# A nanobody against PurS, change by change

The target is the phosphoribosylformylglycinamidine synthase subunit PurS from an Atribacterota bacterium, possibly one domain of it: MRFRGKIVITLKPGVFDPQGVTIKSALHSLGYQETDEVKTGKYFEINLDSNNLDTAQKRLEEMCDQLLANPVIENFHFTVEPSDN

The binder is a nanobody, a single antibody domain of 124 residues, and it starts as: QVQLQESGGGLVQAGESLRLSCAASGGTIDDYSMGWFRQAPGKEREFVASIRKNSPSTYAMDFVKGRFTISRDNSKNTLYLQMNSLKPEDTAVYYCAAREEKSLISSEDSVDYWGQGTQVTVSS

The predicted pose of the binder on its target:
């Protein structure tokens, strides 16, 4: 069966985000001075074959733990759905 | 052994919001992966969302994406489910669930402890 995982990786609270700080400064220079905080993250869409939804979820969680997220500084949030592709 | 008690259910109109609470006793909620399930009339209990122990990392079903948010308040030893933009299809008994293992809850088979359930009814 085909599944699609949609994964958002975010920095933990309090972790410094230099890209976010740079983007905030650029937004201020473009006239968007109402911007207070910019936080950046990563997004992945992963298509996989699996026997069932529970197995797909477990594999995606493992991928987050082992590669996609740095567990020291990042959190992950994902959904999984059956897919035709 | 942890004991779980849900509250905050009730009757609401479509489009409104509710926040469910799950109070834990006999254990510290952050030591468990926690989750919410629901059971609509005549249907099997289905997974909604879960949050990993010692972490805000989460997993949710696609049908609730963007509308429901799972969270945990360790100072109150309580799990929450914020439900926004409620639809009649969300009418169900909602159950709190806990798992001793680190892995996220994804199915009934991964649950070690269940709450009693709280009724949510969404009228059109």
């Amino acid at each position: 069966m085909r599944f699609r995982g949609k994964i958002v990786i975010t920095l933990k609270p309090g972790v410094f985000d230099p890209q976010g700080v740079t983007i905030k400064s650029a937004l201020h220079s473009l006239g968007y001075q109402e911007t207070d905080e910019v936080k950046t993250g990563k997004y992945f869409e992963i298509n996989l074959d699996s026997n069932n939804l529970d197995t797909a979820q477990k594999r995606l969680e493992e991928m987050c733990d082992q590669l996609l997220a740095n567990p020291v500084i990042e959190n992950f949030h994902f959904t999984v759905e059956p897919s035709d592709n | 052994q942890v004991q779980l008690q849900e509250s905050g259910g009730g009757l609401v109109q479509a489009g409104e919001s509710l926040r469910l609470s799950c109070a834990a006793s006999g254990g510290t909620i952050d030591d468990y992966s926690m989750g919410w399930f629901r059971q609509a009339p005549g249907k099997e209990r289905e997974f909604v969302a879960s949050i990993r122990k010692n972490s805000p990392s989460t997993y949710a079903m696609d049908f609730v994406k963007g509308r429901f948010t799972i969270s945990r308040d360790n100072s109150k030893n309580t799990l929450y489910l914020q439900m926004n933009s409620l639809k009649p299809e969300d009418t169900a008994v909602y159950y709190c669930a806990a798992r001793e293992e680190k892995s996220l809850i994804s199915s009934e088979d991964s649950v070690d402890y269940w709450g009693q359930g709280t009724q949510v009814t969404v009228s059109s």

Numbering runs sequentially along each chain and does not follow an antibody scheme. Everything below, structures and outcomes alike, is computed rather than measured, so whether any of these designs binds is unknown.

## The site on the target

The surface to keep in mind has two parts. One is a helix carrying L53, D54, Q57, K58, E61 and D65, with acidic residues at several points. The other is a strand running from N75 to E81, where F76 and F78 offer aromatic surface and the backbone offers hydrogen bonds. K6 and P13 lie nearby. For the starting design, the model gives no placement on this site that can be trusted, so its contacts cannot be read.

## CDR3, with a first look at CDR2

The first mutant changes S to A at position 110, late in CDR3. What S110 touches is unknown. This is probably a neutral change, and the best design so far stays the starting one. A110 has no readable contacts either, so the structure offers no reason.

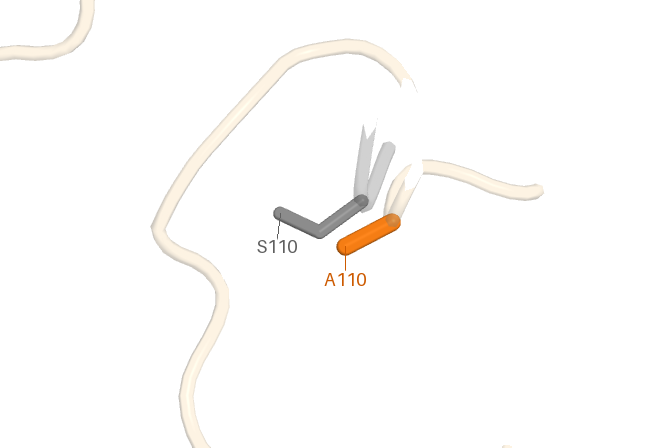
S110A in close-up, with the old side chain in gray and the new one in orange; no target residue (these are blue throughout) is close enough to be drawn. Dashes in these pictures mark polar contacts in a single prediction; the text counts only contacts that most of the models share.

The next mutant carries two changes: S to E at position 57 in CDR2, and L to Y at position 104 in CDR3. Neither old residue has a reliable contact. Benchmarked against the best design so far, the pair is predicted to rank lower for binding, and it is dropped. The new pose is equally uncertain, and the result cannot be divided between the two changes.

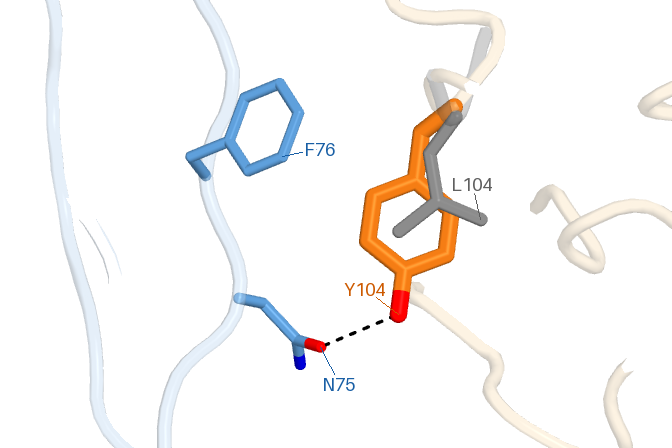
L104Y with the old binder laid onto the new pose, beside N75 and F76 of the target.

L to Y at position 104 is then tried alone. With Y104 present, the binder's hold on the target is predicted to loosen, so L104 stays. This shows that the tyrosine is unfavorable by itself, although without a dependable pose the contacts cannot say why.

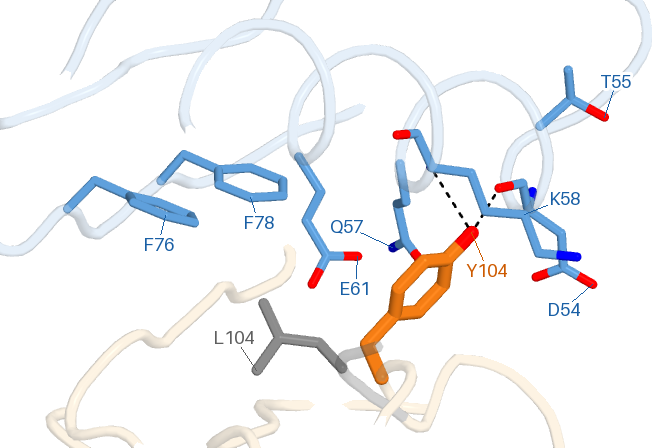
L104Y in close-up, with target residues including Q57, E61, F76 and F78.

Still in CDR3, the next mutant changes K to R at position 102. K102 has no readable contact. The modelled verdict is stabilizing for binding, and R102 is carried forward. A trustworthy pose now appears, with R102 forming a salt bridge to the target's D65. Both side chains are positively charged, so charge alone doesn't explain the gain; arginine's broader charged group may suit this acid better.

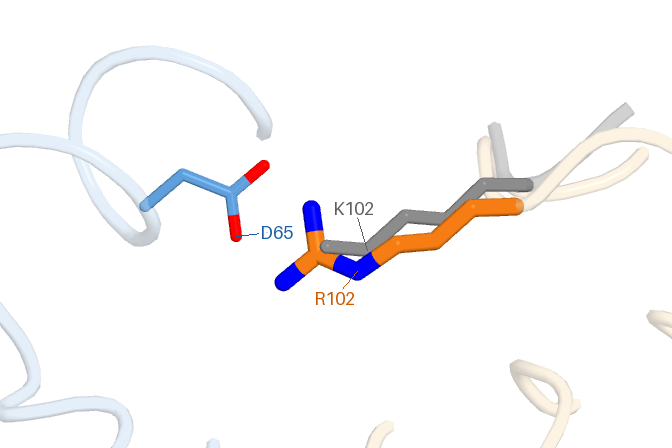
K102R in close-up, next to D65 of the target.

## CDR1 and the outer part of CDR2

Two changes come together here: M to S at position 34 in CDR1, and Y to L at position 59 in CDR2. M34 makes no steady contact with the target, while Y59 lies against Q57, F78, T79 and V80. The double mutant is predicted to gain affinity and becomes the best design so far. S34 still touches nothing steadily, L59 keeps only Q57 and F78, and the binder's S106 loses a hydrogen bond to Q57. Fewer contacts do not explain a gain, and the credit stays shared between the two changes.

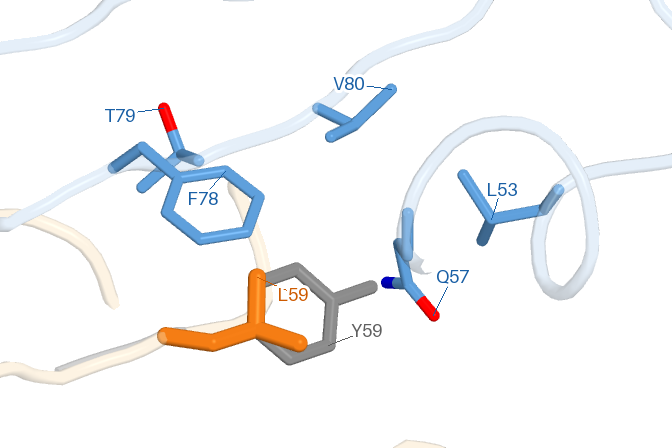
Y59L in close-up, with Q57, F78, T79 and V80 among the target residues drawn.

The next mutant changes P to D at position 56 in CDR2, where P56 rests against the target's N75. The computed result is much tighter binding to the target, and D56 is kept. The backbone of D56 now hydrogen-bonds to N75. Proline has no backbone N-H and a rigid ring, so replacing it probably makes this backbone contact easier to form.

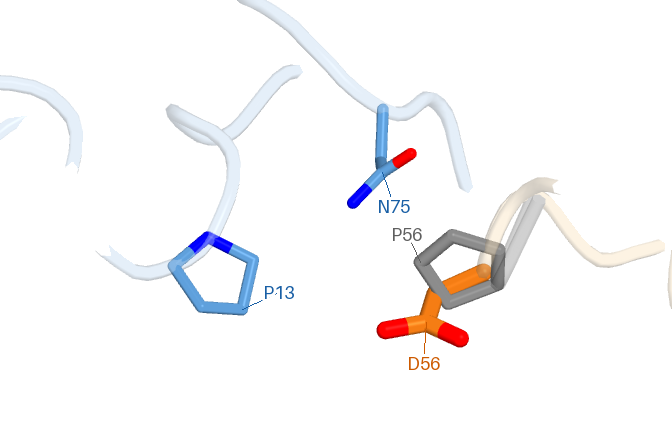
P56D in close-up, beside P13 and N75 of the target.

## Leucine 104, serine 57 and their neighbors

With a good pose in hand, position 104 can be read. L104 packs against E61 and F76, and its backbone hydrogen-bonds to E61. The mutant changes L to E. It is probably a much worse binder, and L104 stays. The model no longer settles on a pose. A likely reason is charge: glutamate would bring a second negative group close to E61.

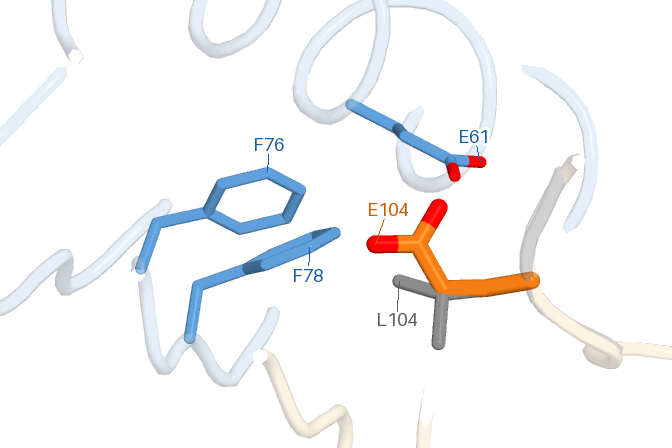
L104E laid onto the earlier design's pose, near E61, F76 and F78 of the target.

At position 57, the side chain of S57 hydrogen-bonds to the backbone of F76 and also packs on that residue. The mutant changes S to L. Benchmarked against the best design so far, it is predicted to rank far lower for binding, and S57 stays. The pose is again lost. Leucine has no polar group with which to replace the hydrogen bond, which probably matters here.

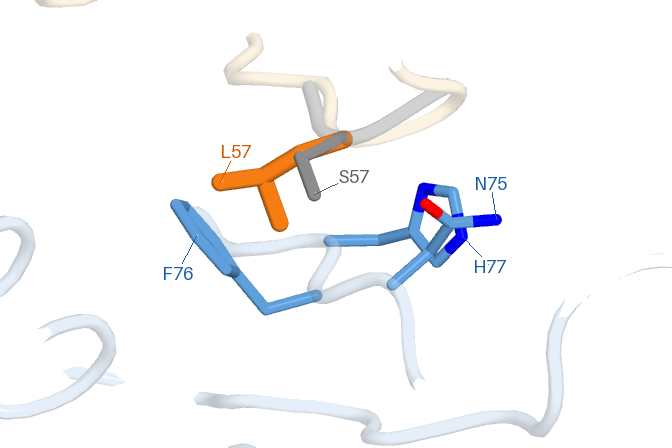
S57L laid onto the earlier design's pose, with N75, F76 and H77 of the target.

The following mutant pairs S to P at position 57 with S to L at position 106 in CDR3. S57 has the contacts just described, and S106 hydrogen-bonds to D54. With both changes present, the hold on the target is predicted to loosen greatly, and neither is kept. P57 still packs on F76 but L106 has no steady contact, so both serine hydrogen bonds are gone. The binder's R52 stops packing on E61 and D56 loses its bond to N75, while I105 newly packs on Q57 and K58. Losing polar contacts plausibly outweighs that gain, but the two changes cannot be separated.

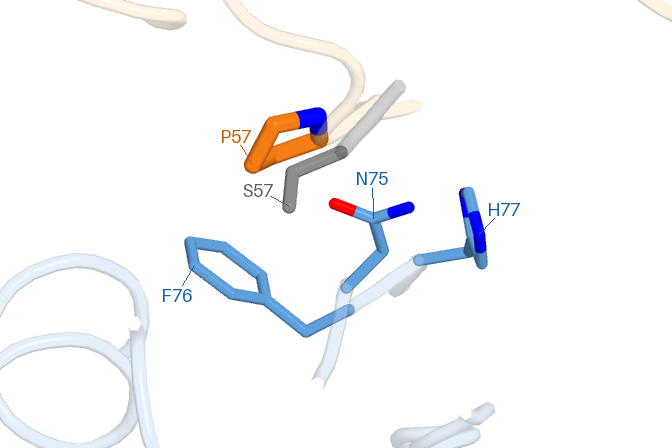
S57P in close-up, with N75, F76 and H77 of the target.

Next door in CDR3, the mutant changes S to N at position 107, where S107 only grazes D54. The modelled verdict is neutral for binding, and the best design so far is unchanged. N107 does form a hydrogen bond to D54. One plausible reading is that a polar contact here, perhaps exposed to water, adds little.

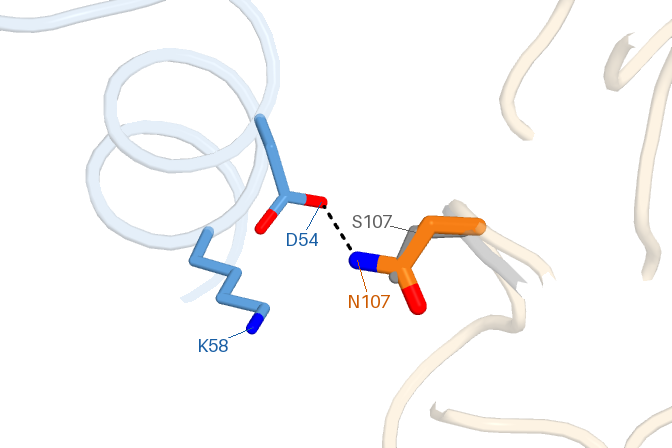
S107N in close-up, with D54 and K58 of the target.

## CDR2 between helix and strand

R52 reaches the helix from CDR2: it forms salt bridges with E61 and D65 and packs on E61 and F76. The mutant changes R to E at position 52. It is predicted to lose a great deal of affinity, and R52 stays. No reliable pose remains. The inference is simple: a negative side chain now faces two negative target residues.

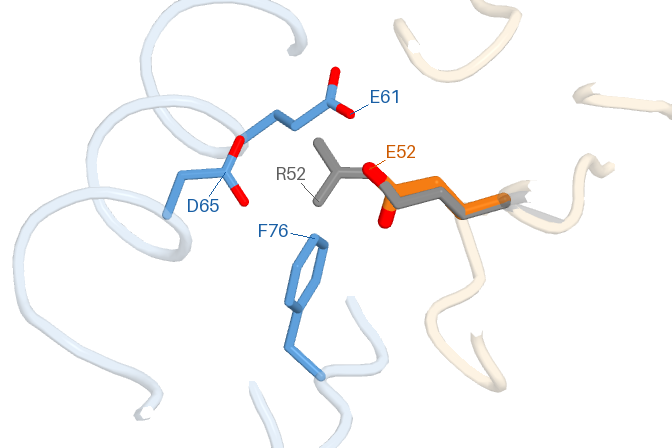
R52E laid onto the earlier design's pose, facing E61, D65 and F76 of the target.

Position 57 comes up again, now with S to K. The old serine still bonds to the backbone of F76 and packs on its side. The computed result is far weaker binding to the target, and the change is rejected. The pose is lost here too. Lysine is much longer than serine and carries a charge, so it probably fits poorly where a small hydroxyl sat.

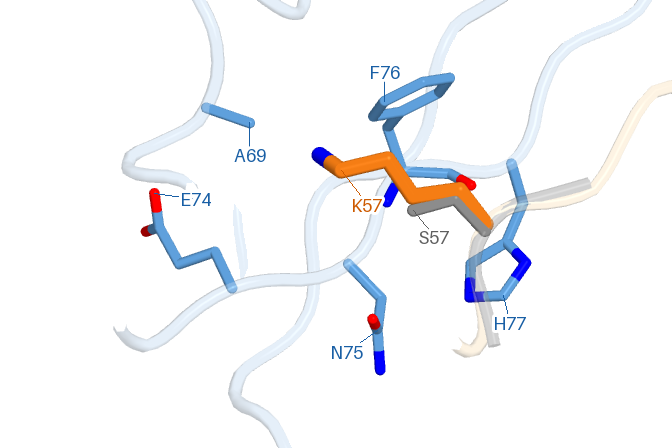
S57K laid onto the earlier design's pose, with E74, N75, F76 and H77 among the target residues drawn.

At position 58, T58 shares backbone-to-backbone hydrogen bonds with F76 and F78, and its side chain hydrogen-bonds to H77. The mutant changes T to M. This is probably a worse binder, and T58 stays. The backbone bonds survive, but M58 merely packs on H77. Methionine lacks threonine's hydroxyl, and the lost hydrogen bond is a reasonable explanation.

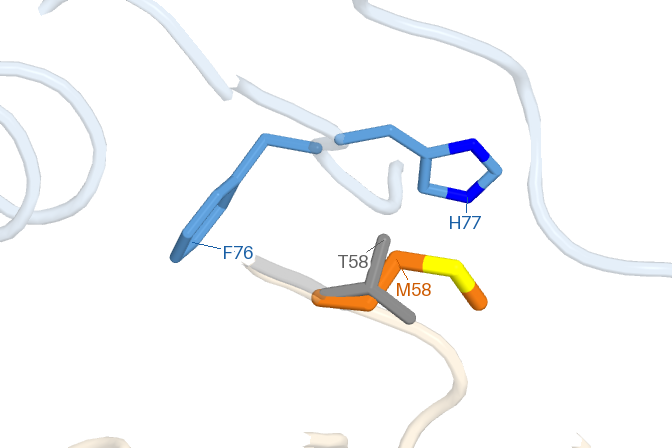
T58M in close-up, with F76 and H77 of the target.

## Both loops revisited

The next mutant changes L to I at position 104, a side chain with the same atoms in a different shape. L104 packs on E61 and F76 and holds E61 through its backbone. Benchmarked against the best design so far, I104 is predicted to rank far lower, and L104 stays. The backbone bond and the packing on E61 remain, but contact with F76 is gone, and R52 no longer packs on E61. Isoleucine branches closer to the backbone, which may keep it from reaching F76.

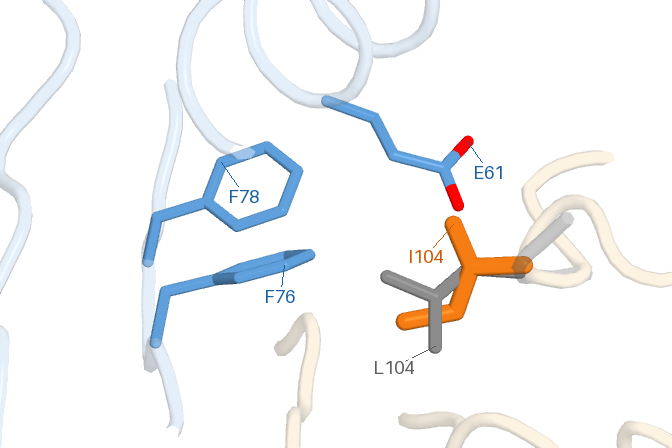
L104I in close-up, with E61, F76 and F78 of the target.

At position 56 the mutant changes D to H. D56 holds N75 through its backbone. With H56 present, the hold on the target is predicted to loosen, and D56 stays. H56 keeps that backbone bond and also packs on P13 and N75, so the contacts do not explain the loss.

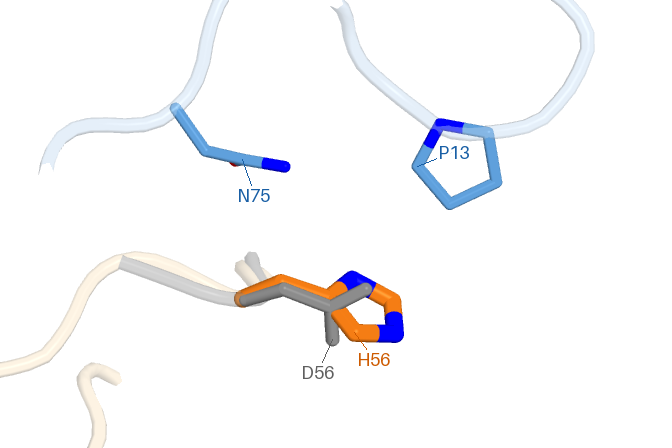
D56H in close-up, with P13 and N75 of the target.

Two changes follow in CDR2: S to A at position 55 and S to R at position 57. S55 hydrogen-bonds to N75, and S57 has its usual contacts with F76. The modelled verdict is strongly destabilizing for binding, and both serines stay. A55 has no steady contact. R57 packs on N75 and F76 and hydrogen-bonds to the backbones of P71 and E74, but it sits close to K12, the pose shifts, and D56 loses its bond to N75. Repulsion between R57 and K12 may contribute, though the loss belongs to the pair.

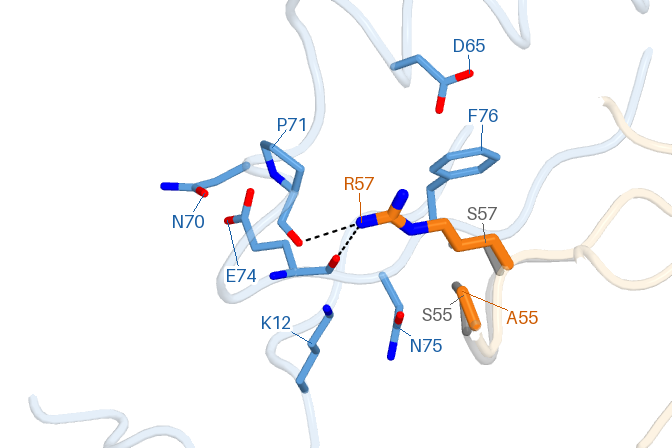
S57R and S55A in close-up, with K12, P71, E74, N75 and F76 among the target residues drawn.

Position 104 is then changed from L to V, again replacing a leucine that spans E61 and F76. The mutant is predicted to lose much of its affinity, and L104 stays. As with isoleucine, the bond to E61 and the packing on it remain, while F76 is no longer reached and R52 stops packing on E61. Valine is shorter than leucine, which probably leaves F76 uncovered.

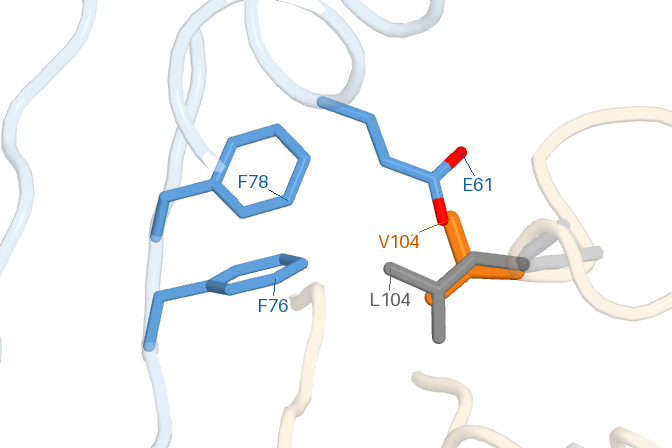
L104V in close-up, with E61, F76 and F78 of the target.

The next mutant pairs T to W at position 58 with L to Y at position 59. T58 bonds to H77 and to the strand backbone, and L59 packs on Q57 and F78. The computed result is weaker binding to the target, and neither change is kept. W58 keeps the backbone bonds but packs on H77 instead of hydrogen-bonding to it. Y59 adds contact with T79, while L104 loses F76. The bulk of the new rings may disturb the neighboring contacts, but the two changes are not separated.

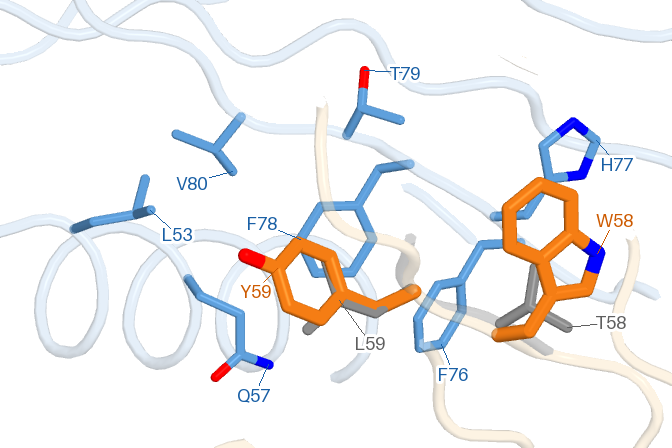
L59Y and T58W in close-up, with Q57, F76, H77, F78 and T79 among the target residues drawn.

## The final design

The best design overall carries M34S, P56D, Y59L and K102R, and is predicted to bind far better than the start: QVQLQESGGGLVQAGESLRLSCAASGGTIDDYSSGWFRQAPGKEREFVASIRKNSDSTLAMDFVKGRFTISRDNSKNTLYLQMNSLKPEDTAVYYCAAREERSLISSEDSVDYWGQGTQVTVSS

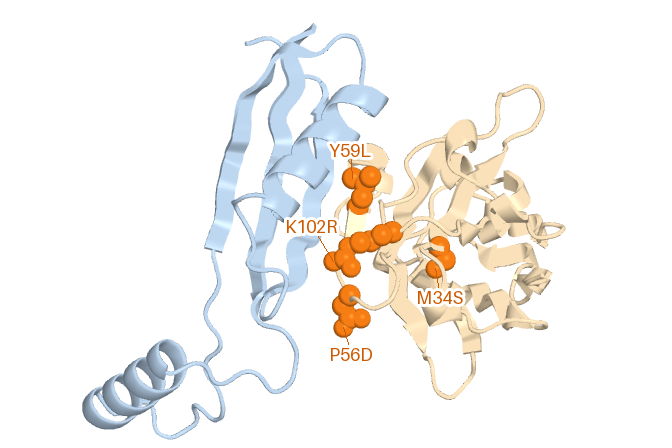
The whole final complex, with the target in pale blue, the binder in pale orange and the side chains that differ from the start as orange spheres.

## What this target wants from a binder

The predictions favor a binder whose CDR2 runs along the F76 to F78 strand while R52 and CDR3 hold the acidic helix. Position 52 wants a positive side chain facing E61 and D65, and the one negative replacement tried is strongly disfavored. Arginine is also favored over lysine at 102, although its salt bridge to D65 is not among the final model's contacts.

Position 104 wants leucine, which covers both E61 and F76. Tyrosine, glutamate, isoleucine and valine all score worse there, so being greasy is not enough. Position 57 wants a small side chain with a hydroxyl for the backbone of F76: leucine and lysine fail alone, and glutamate, proline and arginine fail in company. At 58, threonine's hydrogen bond to H77 looks worth keeping; methionine loses it alone, and tryptophan loses it alongside a second change.

At 56, aspartate is favored over both proline and histidine, with its backbone on N75. Leucine at 59 is favored over tyrosine, but only in paired changes. S55 and S106 hydrogen-bond to N75 and D54 and seem worth keeping, though neither was tested alone. Positions 107 and 110 tolerate the single changes tried. Above all, avoid negative charge facing the helix and bulk in place of S57.